A nanobody against the twitching motility protein PilT

The surface that the nanobody covers on PilT, a twitching motility protein from Bacillota, runs from loops bearing exposed hydrophobic side chains, across a stretch of strand, to neighbouring helices. Charged residues lie among the nonpolar ones. All structures here are computed, and every effect on binding is a judgement drawn from a modelled interface, not a measurement.

The target sequence, possibly a single domain of the protein, is: MIQYILGAKGAGKTKWLIDHANEDLHGGNGNIAFVEVDDDHIFSLDYNVRLINATEYGLENLDQFYGFLCGMLAMDYDLEKIYVDGIYKVLDLSVEDLETLRERLEALDIENREIYINVDYVESEIPDALKEYAQEVSLEA

The starting nanobody is: QVQLQESGGGLVQAGGSLRLSCAVSGILARDYDMYWYRQAPGKQRELVAIIKRNGKLMYADSAKGRFTISRDNTKNTVYLQMDNLKPEDTAVYYCNAQRGLAMYWGQGTQVTVSS

Modelled complex:
Amino acid sequence: MIQYILGAKGAGKTKWLIDHANEDLHGGNGNIAFVEVDDDHIFSLDYNVRLINATEYGLENLDQFYGFLCGMLAMDYDLEKIYVDGIYKVLDLSVEDLETLRERLEALDIENREIYINVDYVESEIPDALKEYAQEVSLEA
Amino acid sequence: QVQLQESGGGLVQAGGSLRLSCAVSGILARDYDMYWYRQAPGKQRELVAIIKRNGKLMYADSAKGRFTISRDNTKNTVYLQMDNLKPEDTAVYYCNAQRGLAMYWGQGTQVTVSS
Repeated sequence: MIQYILGAKGAGKTKWLIDHANEDLHGGNGNIAFVEVDDDHIFSLDYNVRLINATEYGLENLDQFYGFLCGMLAMDYDLEKIYVDGIYKVLDLSVEDLETLRERLEALDIENREIYINVDYVESEIPDALKEYAQEVSLEA
Repeated sequence: QVQLQESGGGLVQAGGSLRLSCAVSGILARDYDMYWYRQAPGKQRELVAIIKRNGKLMYADSAKGRFTISRDNTKNTVYLQMDNLKPEDTAVYYCNAQRGLAMYWGQGTQVTVSS
């Protein structure tokens, strides 16, 4: 299952990802990875969350990002959830790219695995076909 | 086989100092981000300090100005110098190595700070 986390800059997308990653571990939900781009979250995440800085891997386009996600899933059979924060800061991902990424990830048959990716779009900026794979967040928790 | 072995813990008076060591085997400490965590009774394990592969140092607010993480690559050992210790620093201290999805833990060393 893939979900895009939408919202304006400052709407709470990063907080949403951090809170859910930490909550999953408190609920005993298994192996969680958190992908970041800026070393900002290491003190906010539970010690059991595997924190990975994507900038170390030379990602320059959608295909490389897709391959990066595939590599994570292939190397750790027990990895249940991936949270991706801020990839849009290092990759220029169009709406068409988001549609392509969603289709490719679903074709992998990733049953019982969840991928959450925040993106710098609001709901009005995405096509209706993507809306069932997206949710918009706000700081009014 | 990867092994992280902590040492240097013990009983110390408030205001005192301890130096913890993490002897690393099976990997090179310089190739990993190296962490110190601690866990007090009844509390969640919390991050204390990091020395990253590139030499960047990061500290929890509770450790800044009092604790210093360092690495000796010739001994393949990571240290945590703890100064001006307080009873609140009483915990089991754990060494941890991380790179990508790889994560290794030590068994921990007890630090007890008496008032």

Residues are numbered sequentially along each chain, not by an antibody convention. At the outset, the binder's Tyr35, Leu47, Ile50, Met58 and Ala60 cover the target's Ile42 and Phe43, while its framework residues Tyr37, Arg45 and Trp105 gather around the target's Tyr47. CDR2 supplies salt bridges, and CDR3 lies against the strand. Each step alters the best design so far, called the incumbent.

The first step changes glycine 100 to lysine in CDR3, where the glycine only grazes the target's Ile52 and Tyr57. With this substitution, the modelled complex seems much more loosely bound. No reliable pose emerges, perhaps because a charged group is poorly accommodated beside these largely nonpolar residues.

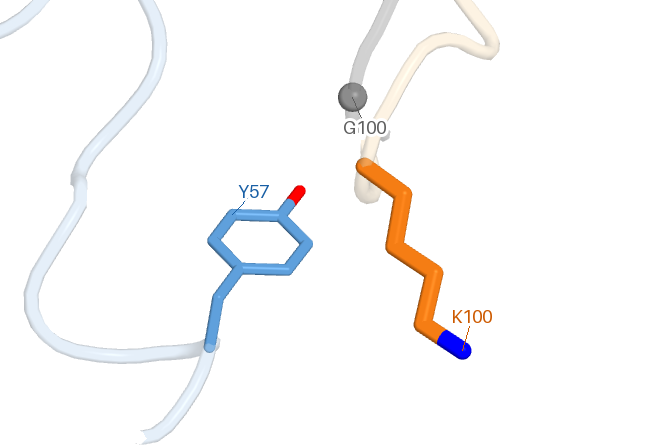
Glycine 100 to lysine near the target's Tyr57, with the old side chain in gray, the new one in orange and target residues in blue. Dashes in these pictures mark polar contacts in a single prediction; the discussion ignores those that don't recur across predictions.

The second step combines arginine 53 to tyrosine, glycine 100 to tryptophan and leucine 101 to aspartate. Arg53 forms a salt bridge with the target's Glu56, Gly100 makes little contact, and Leu101 rests against the target's Arg50, Ile52 and Met72. In predicted binding, the variant is inferior to the incumbent. Its placement is uncertain, and either the lost salt bridge or the new charge in a hydrophobic site could be responsible, so tryptophan cannot be judged separately.

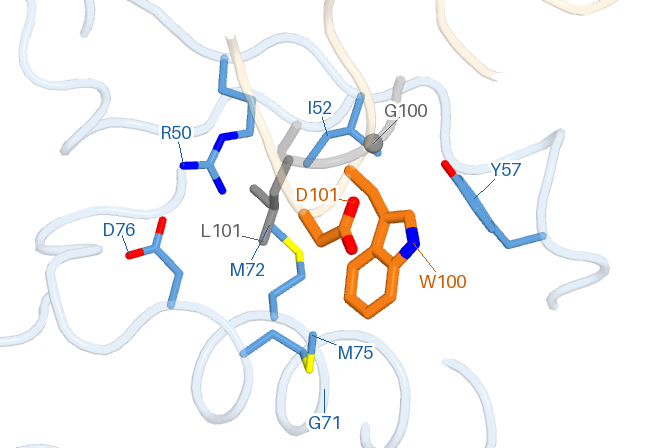
Glycine 100 to tryptophan and leucine 101 to aspartate, with target residues including Arg50, Ile52, Tyr57 and Met72.

The third step changes leucine 101 to valine alone, shortening the side chain that meets the target's Arg50, Ile52 and Met72. The variant is computed to be a far worse binder than the incumbent. The model cannot place it with confidence, which suggests that this site depends on leucine's reach or shape as well as its hydrophobicity.

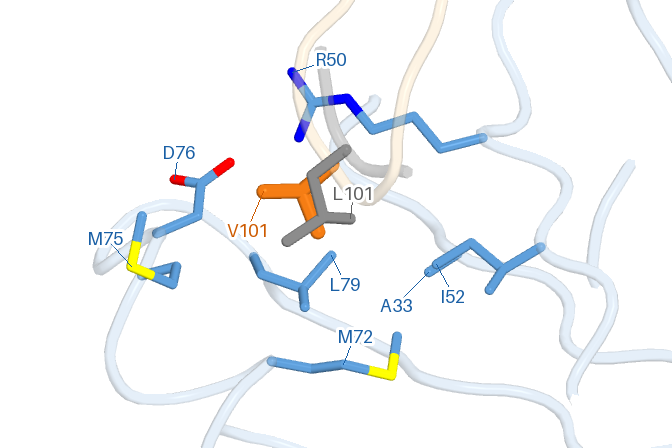
Leucine 101 to valine among target residues including Arg50, Ile52 and Met72.

The fourth step changes leucine 28 to alanine, arginine 30 to histidine and methionine 34 to isoleucine, all CDR1 positions without steady target contact. These substitutions leave the predicted hold on the target about as it was. The new residues also stay clear of the interface, which probably explains the result, and the starting design remains the incumbent.

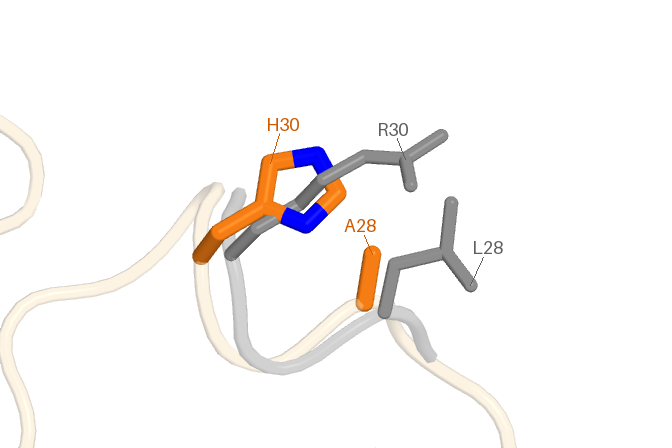
Leucine 28 to alanine and arginine 30 to histidine, with no target residue close enough to be drawn.

Consider next lysine 52 to arginine together with leucine 101 to isoleucine. Lys52 pairs with the target's Asp39, and Leu101 retains its starting contacts. The combination is expected to worsen binding greatly, and it yields no dependable pose. Although charge and hydrophobicity are preserved, isoleucine branches near the backbone as valine does and may fit badly; the arginine could also contribute.

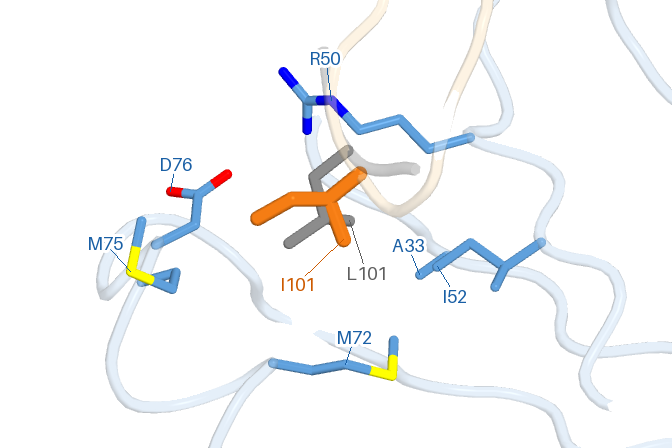
Leucine 101 to isoleucine among target residues including Arg50, Ile52 and Met72.

The sixth step changes glycine 100 to tyrosine, again at the light contact with the target's Ile52 and Tyr57. Predicted affinity stands above that of the incumbent, and the substitution is carried forward. The ring nestles among the target's Ile52, Tyr57, Phe68, Gly71, Met72 and Met75, and the side chain hydrogen bonds to the backbone of Phe68 and Met72. The binder's Lys52 also gains a salt bridge with the target's Glu56. Tyrosine appears to fill a vacant hydrophobic pocket while satisfying its own hydroxyl group.

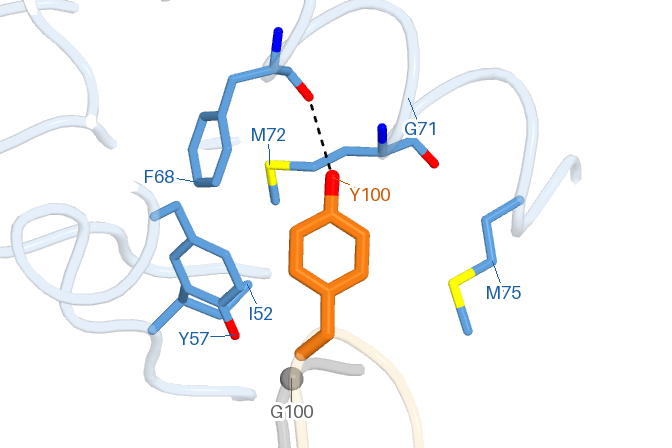
Glycine 100 to tyrosine with the target's Ile52, Tyr57, Phe68, Gly71, Met72 and Met75.

The seventh step changes lysine 56 to alanine, glutamine 98 to tyrosine and leucine 101 to alanine. In the incumbent, Lys56 pairs with the target's Asp39 and Gln98 brushes its Leu51. Leu101 contacts the target's Met72, Met75 and Leu79 and makes a backbone hydrogen bond to Arg50. With these substitutions, the complex seems far more loosely bound in the model. No trustworthy pose remains; removing both a salt bridge and a hydrophobic anchor is a plausible cause, though the effects cannot be separated.

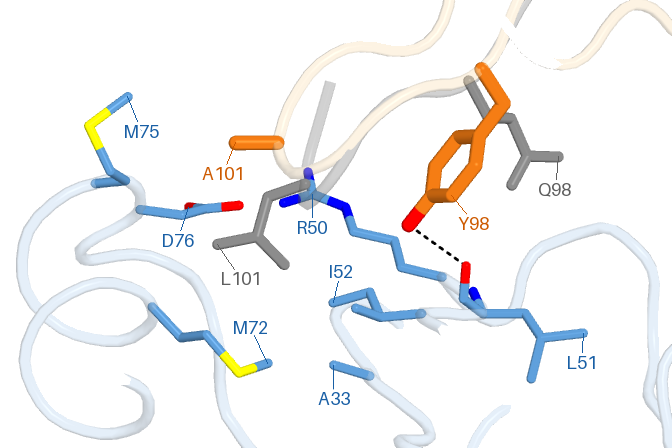
Leucine 101 to alanine and glutamine 98 to tyrosine, with target residues including Arg50, Leu51, Met72 and Met75.

The eighth step changes tyrosine 35 to tryptophan and methionine 58 to isoleucine. Tyr35 in CDR1 lies on the target's Ile42, and Met58 in CDR2 on its Asp39 and Phe43. The pair makes the binder superior to the incumbent in predicted binding, and both are kept. Trp35 still meets Ile42, Ile58 meets Phe43, and the binder's Tyr100 gains a backbone hydrogen bond to the target's Tyr57. A broader ring and a less flexible aliphatic chain may fit this patch more snugly, but neither can be credited alone.

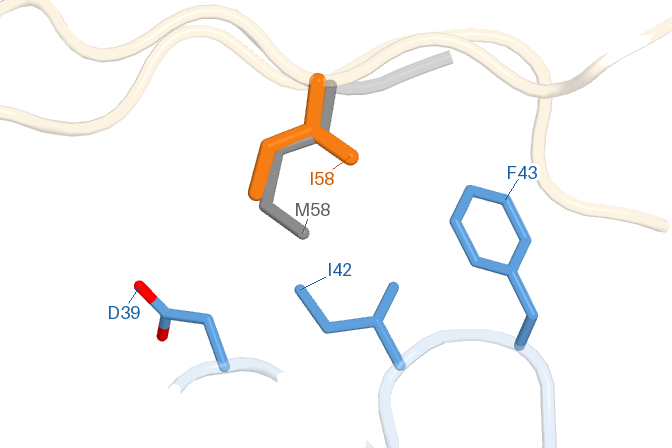
Methionine 58 to isoleucine beside the target's Asp39, Ile42 and Phe43.

The ninth step changes tyrosine 59 to phenylalanine and tyrosine 100 to arginine. Tyr59 only skims the target's Phe43, whereas Tyr100 fills the pocket by the helices. The variant is predicted to be a much worse binder than the incumbent. It has no settled pose, and the earlier lysine result points to position 100 as the likelier cause, since a cation replaces the fitted ring.

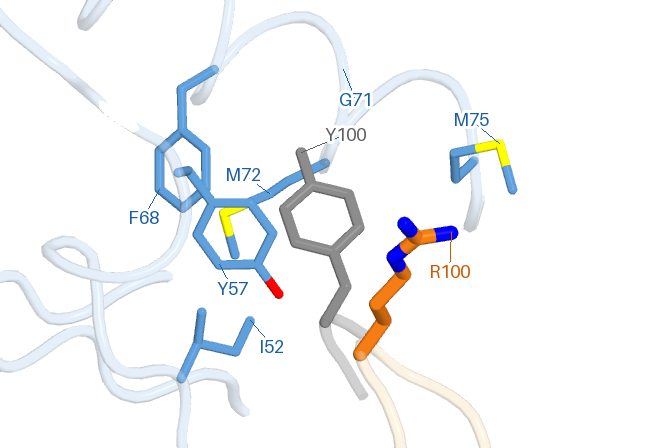
Tyrosine 100 to arginine with target residues including Tyr57, Phe68, Met72 and Met75.

The tenth step returns tryptophan 35 to tyrosine and tyrosine 100 to glycine, and changes glutamine 98 to glycine. The old residues meet the target's Ile42, its pocket and, faintly, its Leu51, respectively. The substitutions leave the modelled hold far looser than the incumbent's. Tyr35 and Gly100 make only glancing contacts, Gly98 makes no steady one, and the binder's Leu101 loses the target's Met75. Emptying the pocket probably accounts for much of the decline.

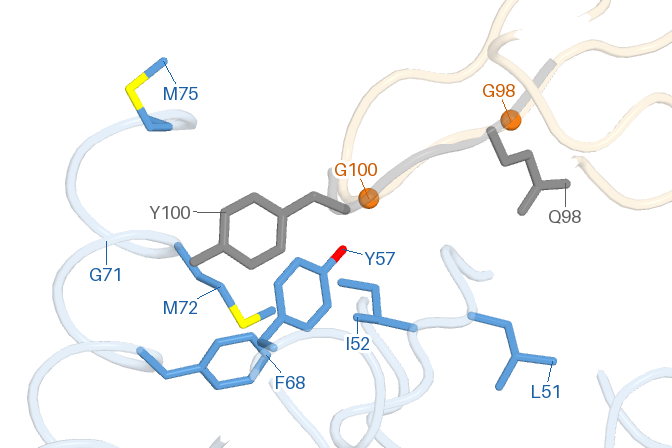
Tyrosine 100 to glycine and glutamine 98 to glycine, with target residues including Leu51, Tyr57, Phe68 and Met72.

Consider now isoleucine 50 to leucine with lysine 52 to serine, both in CDR2. Ile50 presses against the target's Ile42, and Lys52 bridges its Asp39 and Glu56. The pair worsens computed binding sharply. Leu50 scarcely reaches Ile42, Ser52 has no lasting partner, and the binder's Leu101 loses its packing against the target's Arg50. The missing salt bridges are a likely cause, although weaker packing may share the blame.

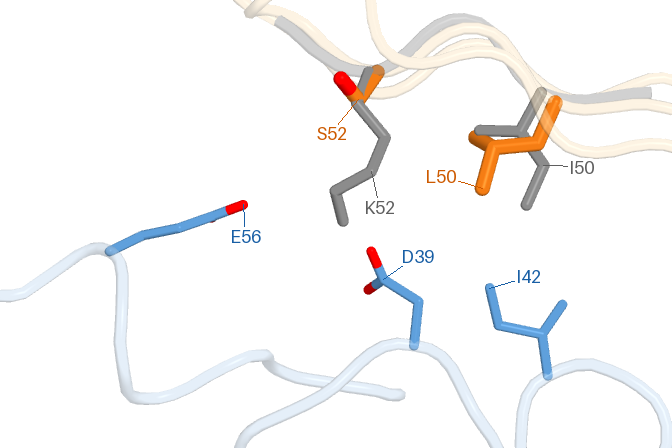
Lysine 52 to serine and isoleucine 50 to leucine near the target's Asp39, Ile42 and Glu56.

The twelfth step changes glutamine 98 to arginine in CDR3, where the glutamine makes marginal contact with the target's Leu51. Expected affinity stands above the incumbent's, and arginine is retained. It hydrogen bonds to the backbone of the target's Tyr47 and Val49. The binder's Met103 gains contact with the target's Asn48, while Lys52 loses some packing against Asp39. The longer side chain presumably reaches carbonyl groups that glutamine cannot.

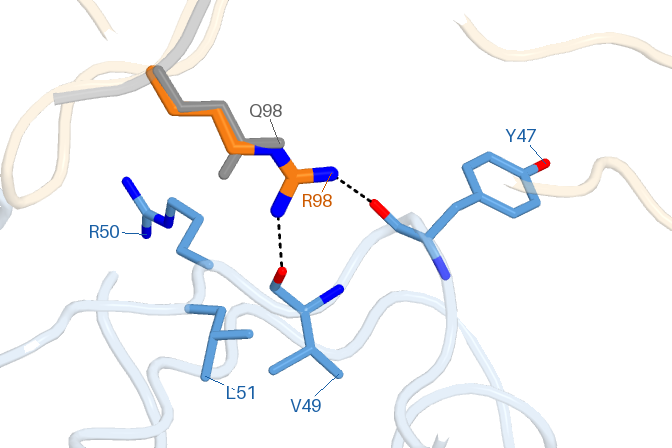
Glutamine 98 to arginine with the target's Tyr47, Val49, Arg50 and Leu51.

The thirteenth step changes leucine 101 to arginine, at a position now touching the target's Arg50, Ile52, Met72, Met75 and Leu79. With this substitution, the predicted complex seems much more loosely bound. Arg101 forms salt bridges with the target's Asp76 and Asp78, but it lies near the like charge of Arg50 and gives up the hydrophobic contacts and backbone hydrogen bond. Contacts elsewhere shift too, with the binder's Arg45 leaving the target's Tyr47. The new ion pairs apparently do not repay these losses.

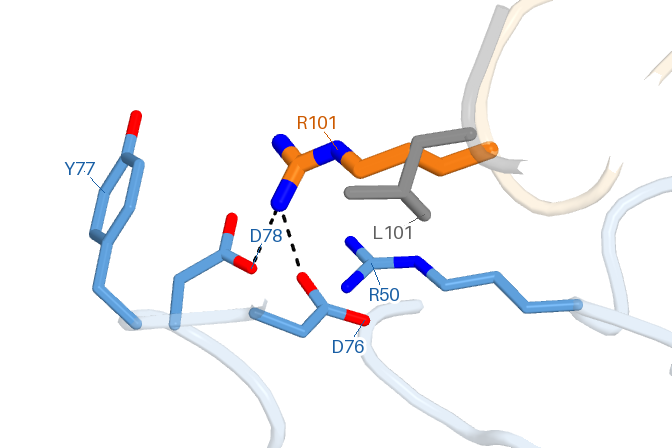
Leucine 101 to arginine, with the old binder laid onto the new pose, near the target's Arg50, Asp76, Tyr77 and Asp78.

The fourteenth step changes alanine 29 to phenylalanine, aspartate 33 to asparagine and alanine 102 to aspartate. Ala29 has no steady contact, Asp33 sits near the like-charged Glu56 of the target, and Ala102 grazes its Met75. In modelled binding, the variant is superior to the incumbent and replaces it. Asn33 hydrogen bonds to Glu56, and the binder's Arg53 exchanges its salt bridge for a hydrogen bond to the Glu56 backbone. Phe29 and Asp102 add no contacts, so relief of repulsion at position 33 is the likeliest explanation, though it is not tested alone.

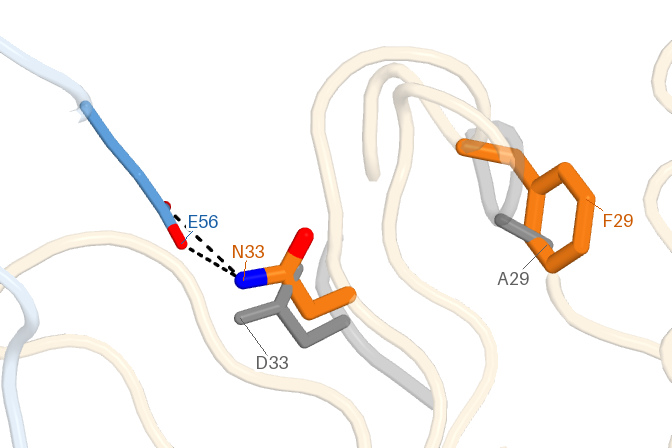
Aspartate 33 to asparagine and alanine 29 to phenylalanine, with the target's Glu56.

The fifteenth step changes leucine 101 to serine, at the same site between the target's Arg50, Ile52, Met72, Met75 and Leu79. The variant is predicted to be a worse binder than the incumbent. Serine keeps the backbone hydrogen bond to Arg50 but none of the packing, which probably explains the loss. The contacts do not explain why the drop is milder than for valine in the starting design.

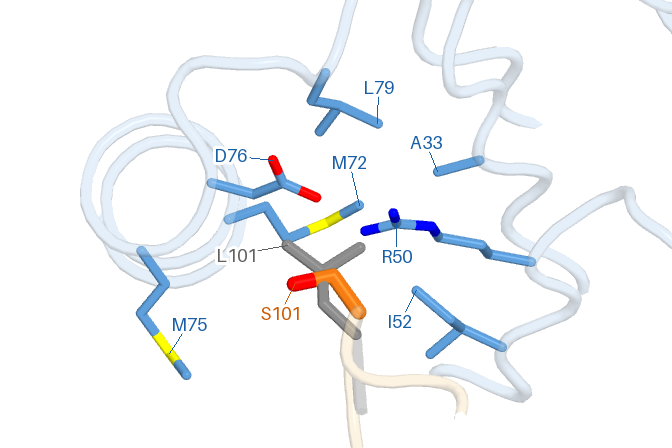
Leucine 101 to serine among target residues including Arg50, Ile52, Met72, Met75 and Leu79.

The best design overall comes from the fourteenth step and carries the new residues Phe29, Asn33, Trp35, Ile58, Arg98, Tyr100 and Asp102. Its interface is modelled with confidence, and it is predicted to bind far better than the starting design. Its sequence is: QVQLQESGGGLVQAGGSLRLSCAVSGILFRDYNMWWYRQAPGKQRELVAIIKRNGKLIYADSAKGRFTISRDNTKNTVYLQMDNLKPEDTAVYYCNARRYLDMYWGQGTQVTVSS

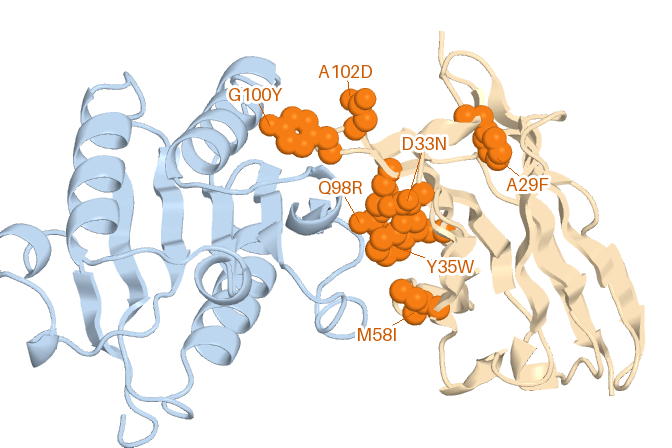
The whole final complex, with the target in pale blue, the binder in pale orange and side chains that differ from the start as orange spheres.

The predictions favor a binder anchored by CDR3, with tyrosine at 100 in the pocket bounded by the target's Tyr57, Phe68, Met72 and Met75, leucine at 101 beside it, and arginine at 98 reaching the target's backbone. They also favor hydrophobic cover for the target's Ile42 and Phe43, here from Trp35, Leu47, Ile50 and Ile58, and an unchanged framework around its Tyr47. Facing the target's Asp39 and Glu56, the favored designs keep lysines at 52 and 56 and a neutral hydrogen-bonding residue at 33, though this evidence comes from combined substitutions. The features to avoid are an empty pocket or a positive charge at 100, an acid close to Glu56, and any of the tested replacements for Leu101, even conservative ones.